The target is an MmcQ/YjbR family DNA-binding protein from a Gemmatimonadota bacterium.

Target sequence: MPPSALTHDDVRRLARAFPEVHEGAHMGHADLRVRDKIFASLPDDPAVVSMKIAPVNLDVLVRSDPETFRDVWGGRWVEVRLASVTRDTLRDLLEDAWRMTAPASLVNATRSDTPSVAATSERSLSH

Starting minibinder sequence: SEAFKRIYRILYEIYRSLKRARDANRAEGGPLAAEIERILETIYYSTVPIAEFIFVLDELERRAQ

Predicted structure:
């Protein structure tokens, strides 16, 4: 039997892999936030999710796959149809949305390379 | 800060009323549900900054003790 389409719970699980993500609500719809800035929305329609995006990236996605991607807010928010997006693409888009929204200090701490010591994530000495 | 919270509440009441109007129009086979949906999208996305700003105001009030 083929696997079922991705769900809002899959979106939540993927997004919670990013630092400091939590769920809120706006206008009665669940949303996903970092430091209380909204980067993704879980609308009443379970078939779609929306998230922040750079306008140039949205343009590429909509031109290449308009069945999956729709501009819902001036090139700044993309609606993604969960039945037709791959898990890897969804994860990448959610990560991009998180990265666009999180404070620069948090983004830099997450992206910092550490020496080959496996246990050392850089404990940021952010003052 | 109470003024911004009151504005948000009014917008949310409008949003919910429009959702009911969309649903009623759709159920009656009326032609307006798609137009109402676009209005709902406009309200939703345009008010994201207000929702975020209310959180900032609550944090500042908490710190002011």
């Amino acid at each position: 039997m083929p696997p079922s389409a991705l769900t809002h719970d899959d979106v939540r699980r993927l997004a919670r892999a990013f630092p400091e993500v939590h769920e809120g609500a706006h206008m009665g719809h669940a949303d996903l936030r970092v430091r209380d800035k909204i980067f993704a929305s879980l609308p009443d329609d379970p078939a779609v999710v929306s998230m922040k995006i750079a306008p140039v990236n949205l343009d590429v996605l909509v031109r290449s796959d308009p069945e999956t991607f729709r501009d819902v807010w001036g090139g700044r928010w993309v609606e993604v149809r969960l039945a037709s997006v791959t898990r890897d693409t969804l994860r990448d888009l959610l990560e991009d949305a998180w990265r666009m929204t999180a404070p620069a200090s948090l983004v830099n701490a997450t992206r910092s390379d550490t020496p080959s010591v496996a246990a050392t994530s850089e404990r940021s000495l952010s003052h | 800060s109470e003024a911004f919270k009151r504005i948000y509440r009014i917008l949310y009441e409008i949003y919910r009323s429009l959702k009911r109007a969309r649903d009623a129009n759709r159920a009656e086979g009326g032609p307006l549900a798609a137009e109402i949906e676009r209005i709902l999208e406009t309200i939703y996305y345009s008010t994201v900054p207000i929702a975020e700003f209310i959180f900032v105001l609550d944090e500042l009030e908490r710190r002011a003790q």

All structures and binding effects here are computed rather than measured, and would need confirming by experiment.

## Variant 1

True or false: p.Tyr44Ser with p.Phe55Leu would boost the binder's predicted affinity. False; it falls sharply. Both sites lie in binder helix 2. Tyr44 rests against the target's His26, Met27 and His29 and hydrogen-bonds to its Ser41, while Phe55 touches target Asp36. The variant has no reliable docked structure. Serine is too short to replace that ring, a plausible cause, though the substitutions are not tested separately.

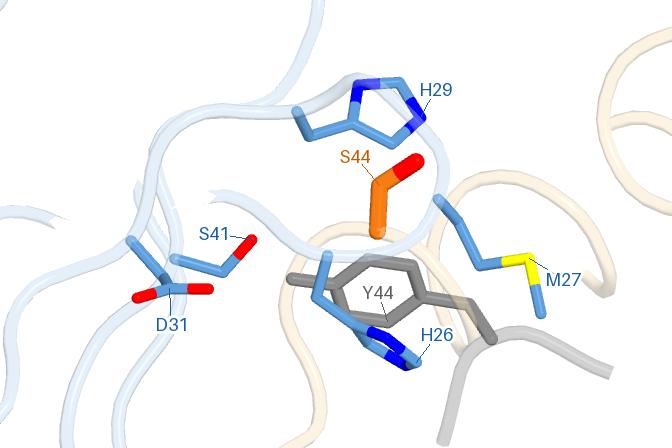
Binder p.Tyr44Ser, overlaid on the starting pose near target His26, Met27, His29 and Ser41, with the old side chain gray, the new one orange and target residues blue. Here and below, any dashes link polar atoms that lie close in one sampled model; the text goes by what most predictions agree on, which may be fewer bonds.

## Variant 2

What do p.Val48Met and p.Phe55Val do to predicted affinity? They raise it. In helix 2, Met48 keeps valine's contacts with target Ile38 and Trp77 and also reaches His26, so the longer, flexible chain may fill this space better. Val55 still touches target Asp36, suggesting that no ring is needed there. Either substitution could be responsible, and both carry forward in what is now the current lead.

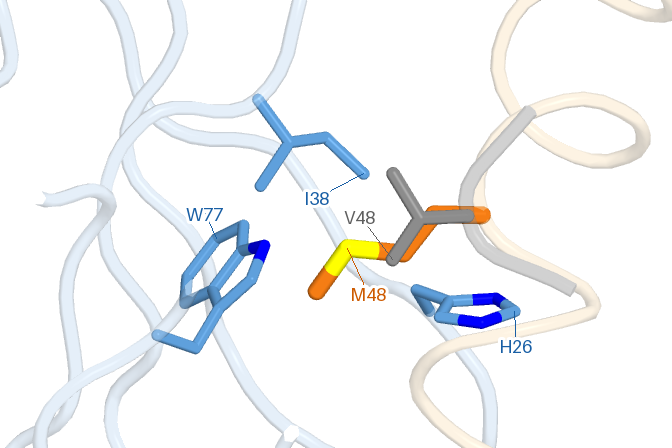
Binder p.Val48Met beside target His26, Ile38 and Trp77.

## Variant 3

Is the predicted effect of p.Tyr8Thr with p.Tyr45Leu enhancing, neutral or detrimental? Strongly detrimental. Tyr8, in helix 1, hydrogen-bonds to target His26 and the Met27 backbone. Tyr45, in helix 2, lies against target Val72, Trp73 and Trp77 and bonds to Ser50. The variant cannot be placed with confidence, perhaps because neither replacement offers a broad ring with a polar tip.

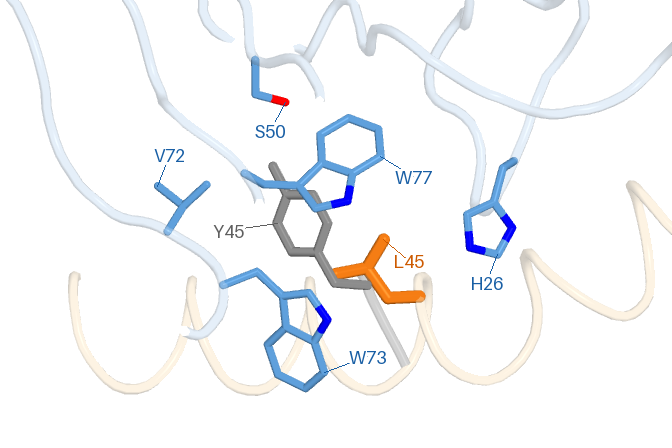
Binder p.Tyr45Leu, overlaid on the lead's pose near target Ser50, Val72, Trp73 and Trp77.

## Variant 4

True or false: p.Tyr12Trp, p.Tyr15Phe, p.Glu52Leu and p.Val55Thr together would strengthen modelled binding. False; it weakens greatly. In helix 1, Trp12 keeps target Met27 but loses Gly28, and Phe15 lacks the hydroxyl that bonded to His29. In helix 2, Leu52 touches target Lys37 but gives up Ile38 and the hydrogen bond to its backbone, while Thr55 stays on Asp36. The lost polar contacts may matter, and a new bond from binder Lys19 to target His29 does not rescue the variant.

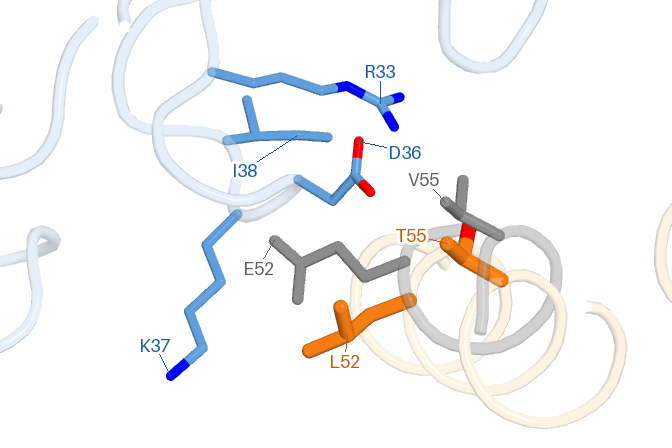
Binder p.Glu52Leu and p.Val55Thr beside target Arg33, Asp36, Lys37 and Ile38.

## Variant 5

What do p.Ala51Leu and p.Glu52Tyr do to computed affinity? They lower it steeply. In the current lead, these helix 2 neighbours meet the target at His26 (Ala51) and at Lys37 and Ile38 (Glu52). No convincing pose emerges for the variant. Removing an acid from beside a lysine could contribute, as could fitting larger hydrophobic groups side by side.

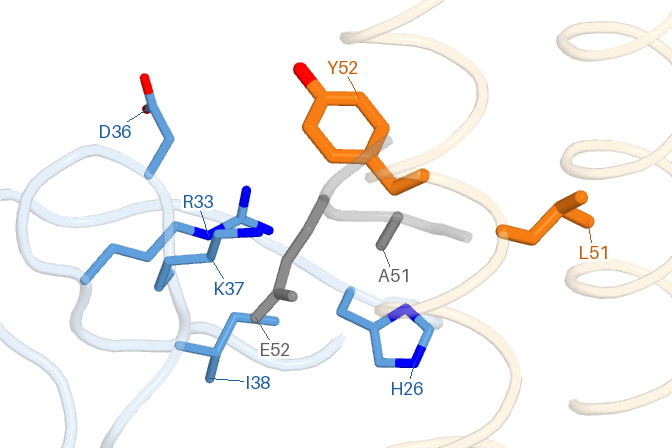
Binder p.Ala51Leu and p.Glu52Tyr, overlaid on the lead's pose near target His26, Lys37 and Ile38.

## Variant 6

Classify the predicted effect of p.Tyr8Val with p.Thr47Trp: enhancing, neutral or detrimental? Detrimental, by a wide margin. Tyr8 and Thr47, on different helices, each hydrogen-bond to target His26 and touch Met27. Valine's side chain cannot form such a bond, and tryptophan may overcrowd threonine's place. The variant's docking is too uncertain to show which matters more.

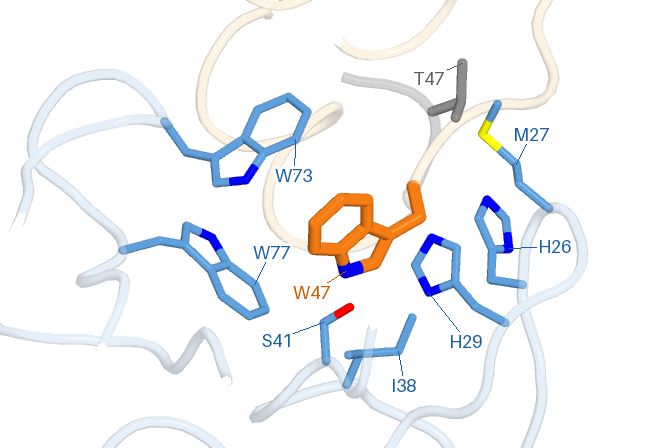
Binder p.Thr47Trp near target His26, Met27 and His29.

## Variant 7

True or false: p.Lys19Asn with p.Tyr45Met would improve expected affinity. False; it drops markedly. Asn19, in helix 1, loses lysine's salt bridge to target Asp44. Met45 still meets target Trp73 and Trp77, but loses Val72 and the Ser50 hydrogen bond. Greasy contact with the tryptophans may not be enough at this position, although the change at 19 clouds that inference.

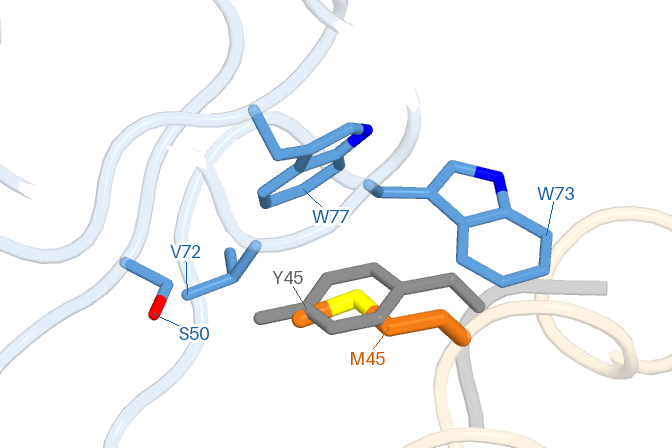
Binder p.Tyr45Met beside target Ser50, Val72, Trp73 and Trp77.

## Variant 8

What do p.Tyr15Asn and p.Thr42Met do to modelled affinity? They reduce it greatly. The shorter Asn15 touches target Met27 but no longer reaches His29, and binder Tyr12 slips off target Gly28. Met42, in helix 2, meets target Trp73 just as threonine does. The visible losses therefore point toward position 15, without isolating it.

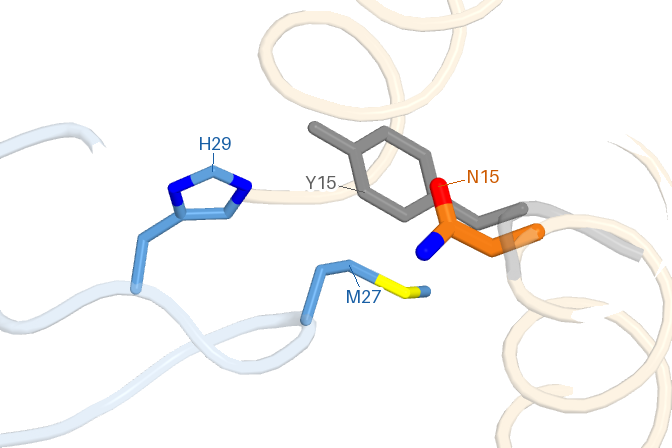
Binder p.Tyr15Asn beside target Met27 and His29.

## Variant 9

Are p.Tyr12Lys and p.Val55Ile together predicted to be enhancing, neutral or detrimental? Neutral. Lys12 keeps target Met27 while losing Gly28, and Ile55 stays against Asp36. Binder Tyr8 also loses its bond to the Met27 backbone. These losses seem affordable, suggesting that position 12 can do without a ring. The current lead is unchanged.

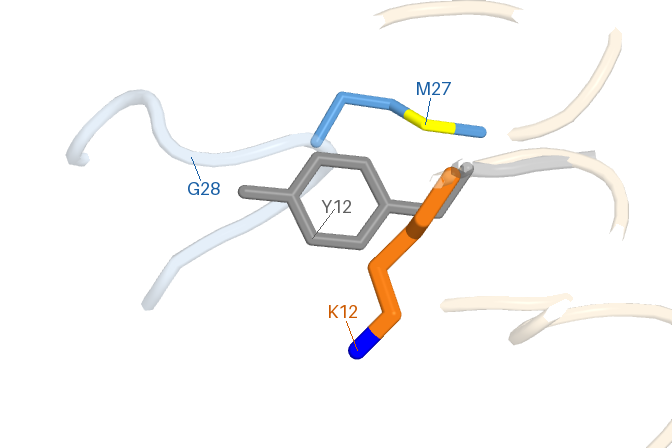
Binder p.Tyr12Lys beside target Met27 and Gly28.

## Variant 10

True or false: p.Lys19Gln with p.Glu37Gln would boost predicted affinity. True, it goes up. Gln19 gives up the salt bridge to target Asp44 and only grazes that residue and His29. Binder position 37, in helix 2, has no lasting target contact before or after. The contacts do not explain the gain, but the salt bridge appears dispensable. Both substitutions join the current lead.

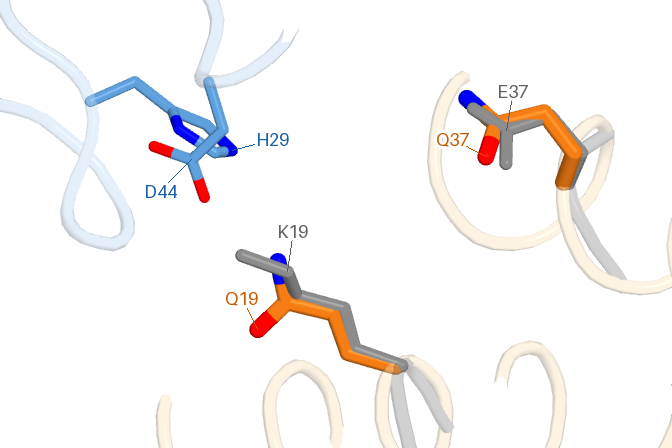
Binder p.Lys19Gln and p.Glu37Gln, shown with target His29 and Asp44.

## Variant 11

What do p.Tyr15Leu, p.Thr47Asp, p.Ala51Ser and p.Glu52Phe do to computed affinity? They cut it severely. The binder adopts a different pose, with Leu15 leaving target Met27 and His29 to brush Val56, Asn57 and Val60. Asp47, Ser51 and Phe52 make no stable contact, so their predecessors' hold on target His26, Met27, Lys37 and Ile38 is gone. With so much altered, no single substitution can be blamed.

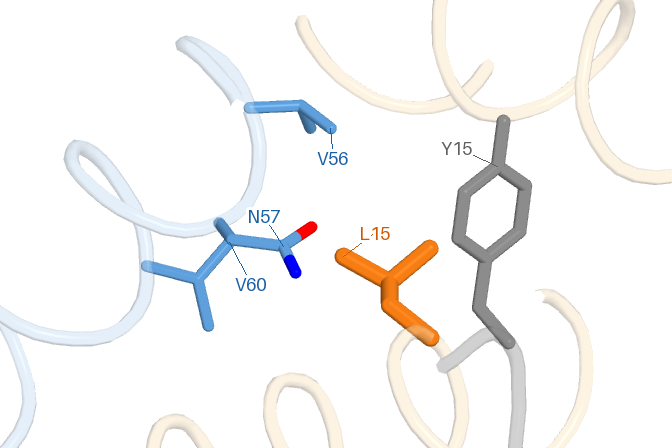
Binder p.Tyr15Leu near target Val56, Asn57 and Val60, with the lead overlaid on the variant's pose.

## Variant 12

Classify the expected effect of p.Gly30Ser, p.Tyr44Pro, p.Tyr45Phe and p.Met48Val: enhancing, neutral or detrimental? Heavily detrimental. No dependable pose is found. Binder Gly30 sits in a loop without steady target contact, but the other sites are central to the interface. Proline removes the Tyr44 ring and may distort helix 2, whose backbone bonds to target His26 here. Phe45 cannot bond to target Ser50, and Val48 restores the shorter starting residue.

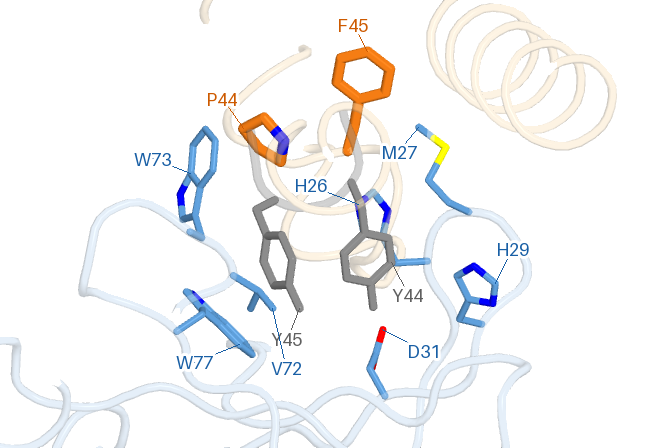
Binder p.Tyr44Pro and p.Tyr45Phe, overlaid on the lead's pose near target His26, Met27, Trp73 and Trp77.

## Variant 13

True or false: p.Tyr12Glu, p.Glu41His, p.Met48Val and p.Ala51His together would increase modelled affinity. True, it rises. In helix 2, Glu41 pairs with target Arg70 but sits near the like-charged Glu79. His41 trades that arrangement for packing and a backbone hydrogen bond at target Val72. His51 exchanges alanine's contact with target His26 for Ile38 and a bond to the Asp36 backbone. Val48 touches target His26 and Trp77 rather than Ile38, and Glu12 keeps only Met27.

Elsewhere, binder Glu52 leaves target Ile38 and forms a salt bridge with target Lys52, binder Val55 gains target Lys37, and binder Tyr8 loses its Met27 backbone bond. The histidines' new bonds may drive the gain, but neither is tested alone. All four substitutions enter the current lead.

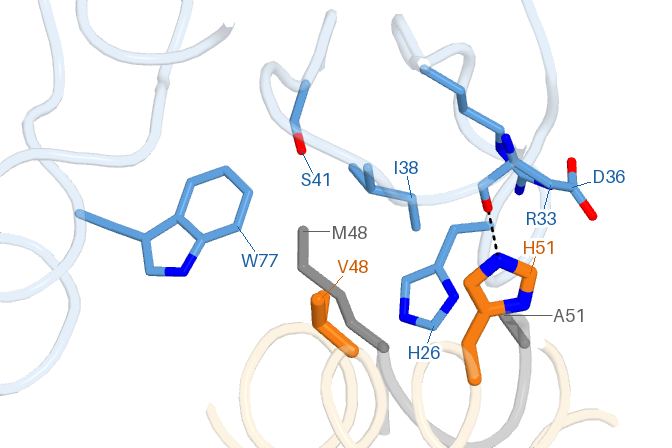
Binder p.Met48Val and p.Ala51His beside target His26, Asp36, Ile38 and Trp77.

## Variant 14

What do p.Tyr15Asp and p.Tyr44Gln do to predicted affinity? They lower it drastically. Both tyrosines press on target Met27 and His29, and without them the binder has no trustworthy placement. Aspartate and glutamine can form hydrogen bonds, but probably cannot supply the flat packing surface this patch seems to favor.

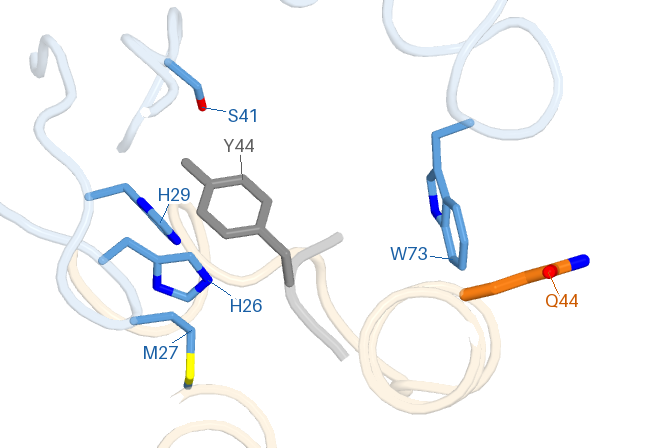
Binder p.Tyr44Gln, overlaid on the lead's pose near target His26, Met27, His29 and Ser41.

## Variant 15

Is the computed effect of p.Tyr8Phe, p.Ile43Val, p.Tyr45Phe and p.Glu52Lys enhancing, neutral or detrimental? Strongly detrimental. The phenylalanines preserve packing but lose the hydrogen bonds to target His26 and Ser50. Val43, in helix 2, drops a faint contact with target Met27. The binder's new Lys52 disengages from target Lys37 and Lys52, plausibly through charge repulsion. Binder His41 and His51 also lose their bonds to the target backbone, and Val48 leaves target Trp77. Keeping the rings is not enough in this combination.

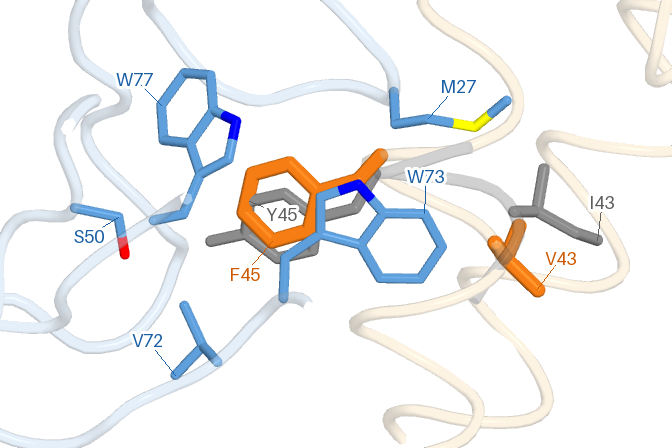
Binder p.Tyr45Phe and p.Ile43Val beside target Met27, Ser50, Val72, Trp73 and Trp77.

## Variant 16

True or false: p.Ser46Gly with p.His51Ala would boost expected affinity. False; it declines steeply. Gly46 barely reaches target Trp73, which serine packs against, and may loosen helix 2. Ala51 returns to target His26, giving up Ile38 and the Asp36 backbone bond. Binder Val48 loses target His26 and Trp77, while binder Glu52 swaps its salt bridge for Ile38. Earlier leads accommodate Ala51, so the glycine may share the blame.

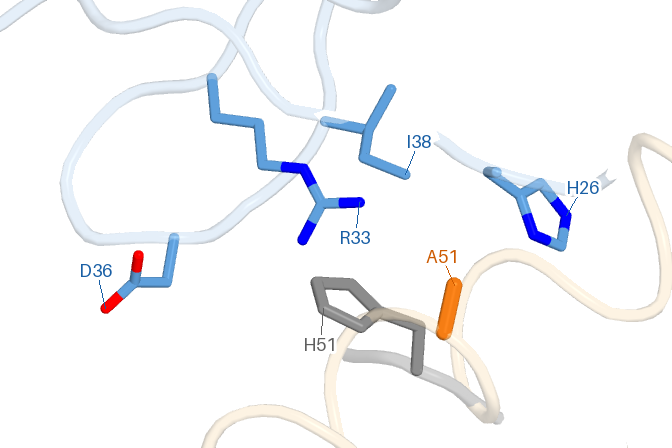
Binder p.His51Ala beside target His26, Asp36 and Ile38.

## Variant 17

What do p.Thr42Ser and p.His51Gln do to predicted affinity? Nothing meaningful; it holds steady. Ser42 still touches target Trp73, and Gln51 reproduces histidine's packing on Ile38 and its bond to the Asp36 backbone. Position 51 thus seems to suit a hydrogen-bond donor of similar reach, with or without a ring. The current lead stays in place.

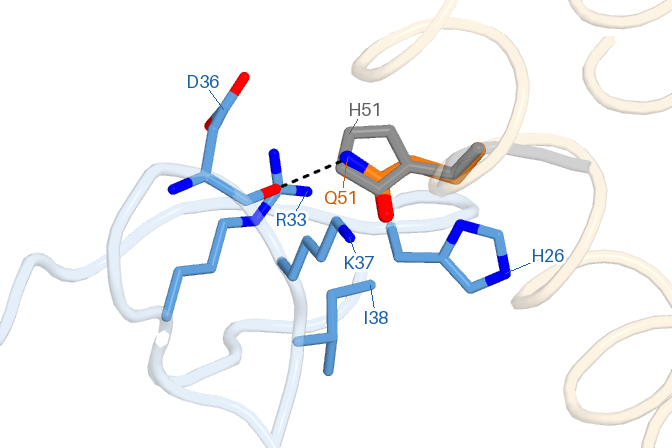
Binder p.His51Gln beside target Asp36, Lys37 and Ile38.

## What the target favors

The best design overall is variant 13, which has a confidently modelled interface and is predicted to bind far better than the start. It carries p.Tyr12Glu, p.Lys19Gln, p.Glu37Gln, p.Glu41His, p.Ala51His and p.Phe55Val.

Final sequence: SEAFKRIYRILEEIYRSLQRARDANRAEGGPLAAEIQRILHTIYYSTVPIHEFIVVLDELERRAQ

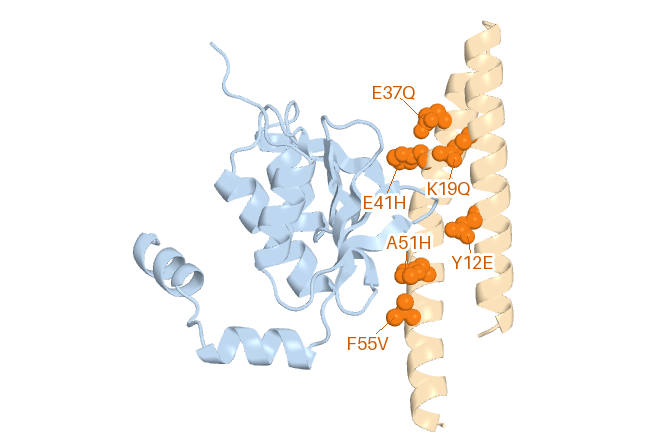
The final complex, with the target pale blue, the binder pale orange and side chains that differ from the start shown as orange spheres.

The predictions favor tyrosines at binder positions 8, 15, 44 and 45, each combining ring packing with a hydrogen bond. The first three, helped by the compact, polar Thr47, hold the target's His26, Met27 and His29. Tyr45 covers target Val72, Trp73 and Trp77 while bonding to Ser50. Every variant replacing any of these residues fares far worse, though always alongside other substitutions.

Around this core, the models favor histidine at binder position 41, valine or methionine at 48, histidine or glutamine at 51, and glutamate at 52, facing the target's lysines. Small hydroxyl-bearing residues at 42 and 46 suit target Trp73. Binder positions 12 and 55 allow more variety, and 19 needs no positive charge.

The predictions argue against shrinking the core tyrosines or removing their hydroxyls, placing bulk or an acid at 47, making 52 hydrophobic or positive, and putting proline or glycine in the binding stretch of helix 2.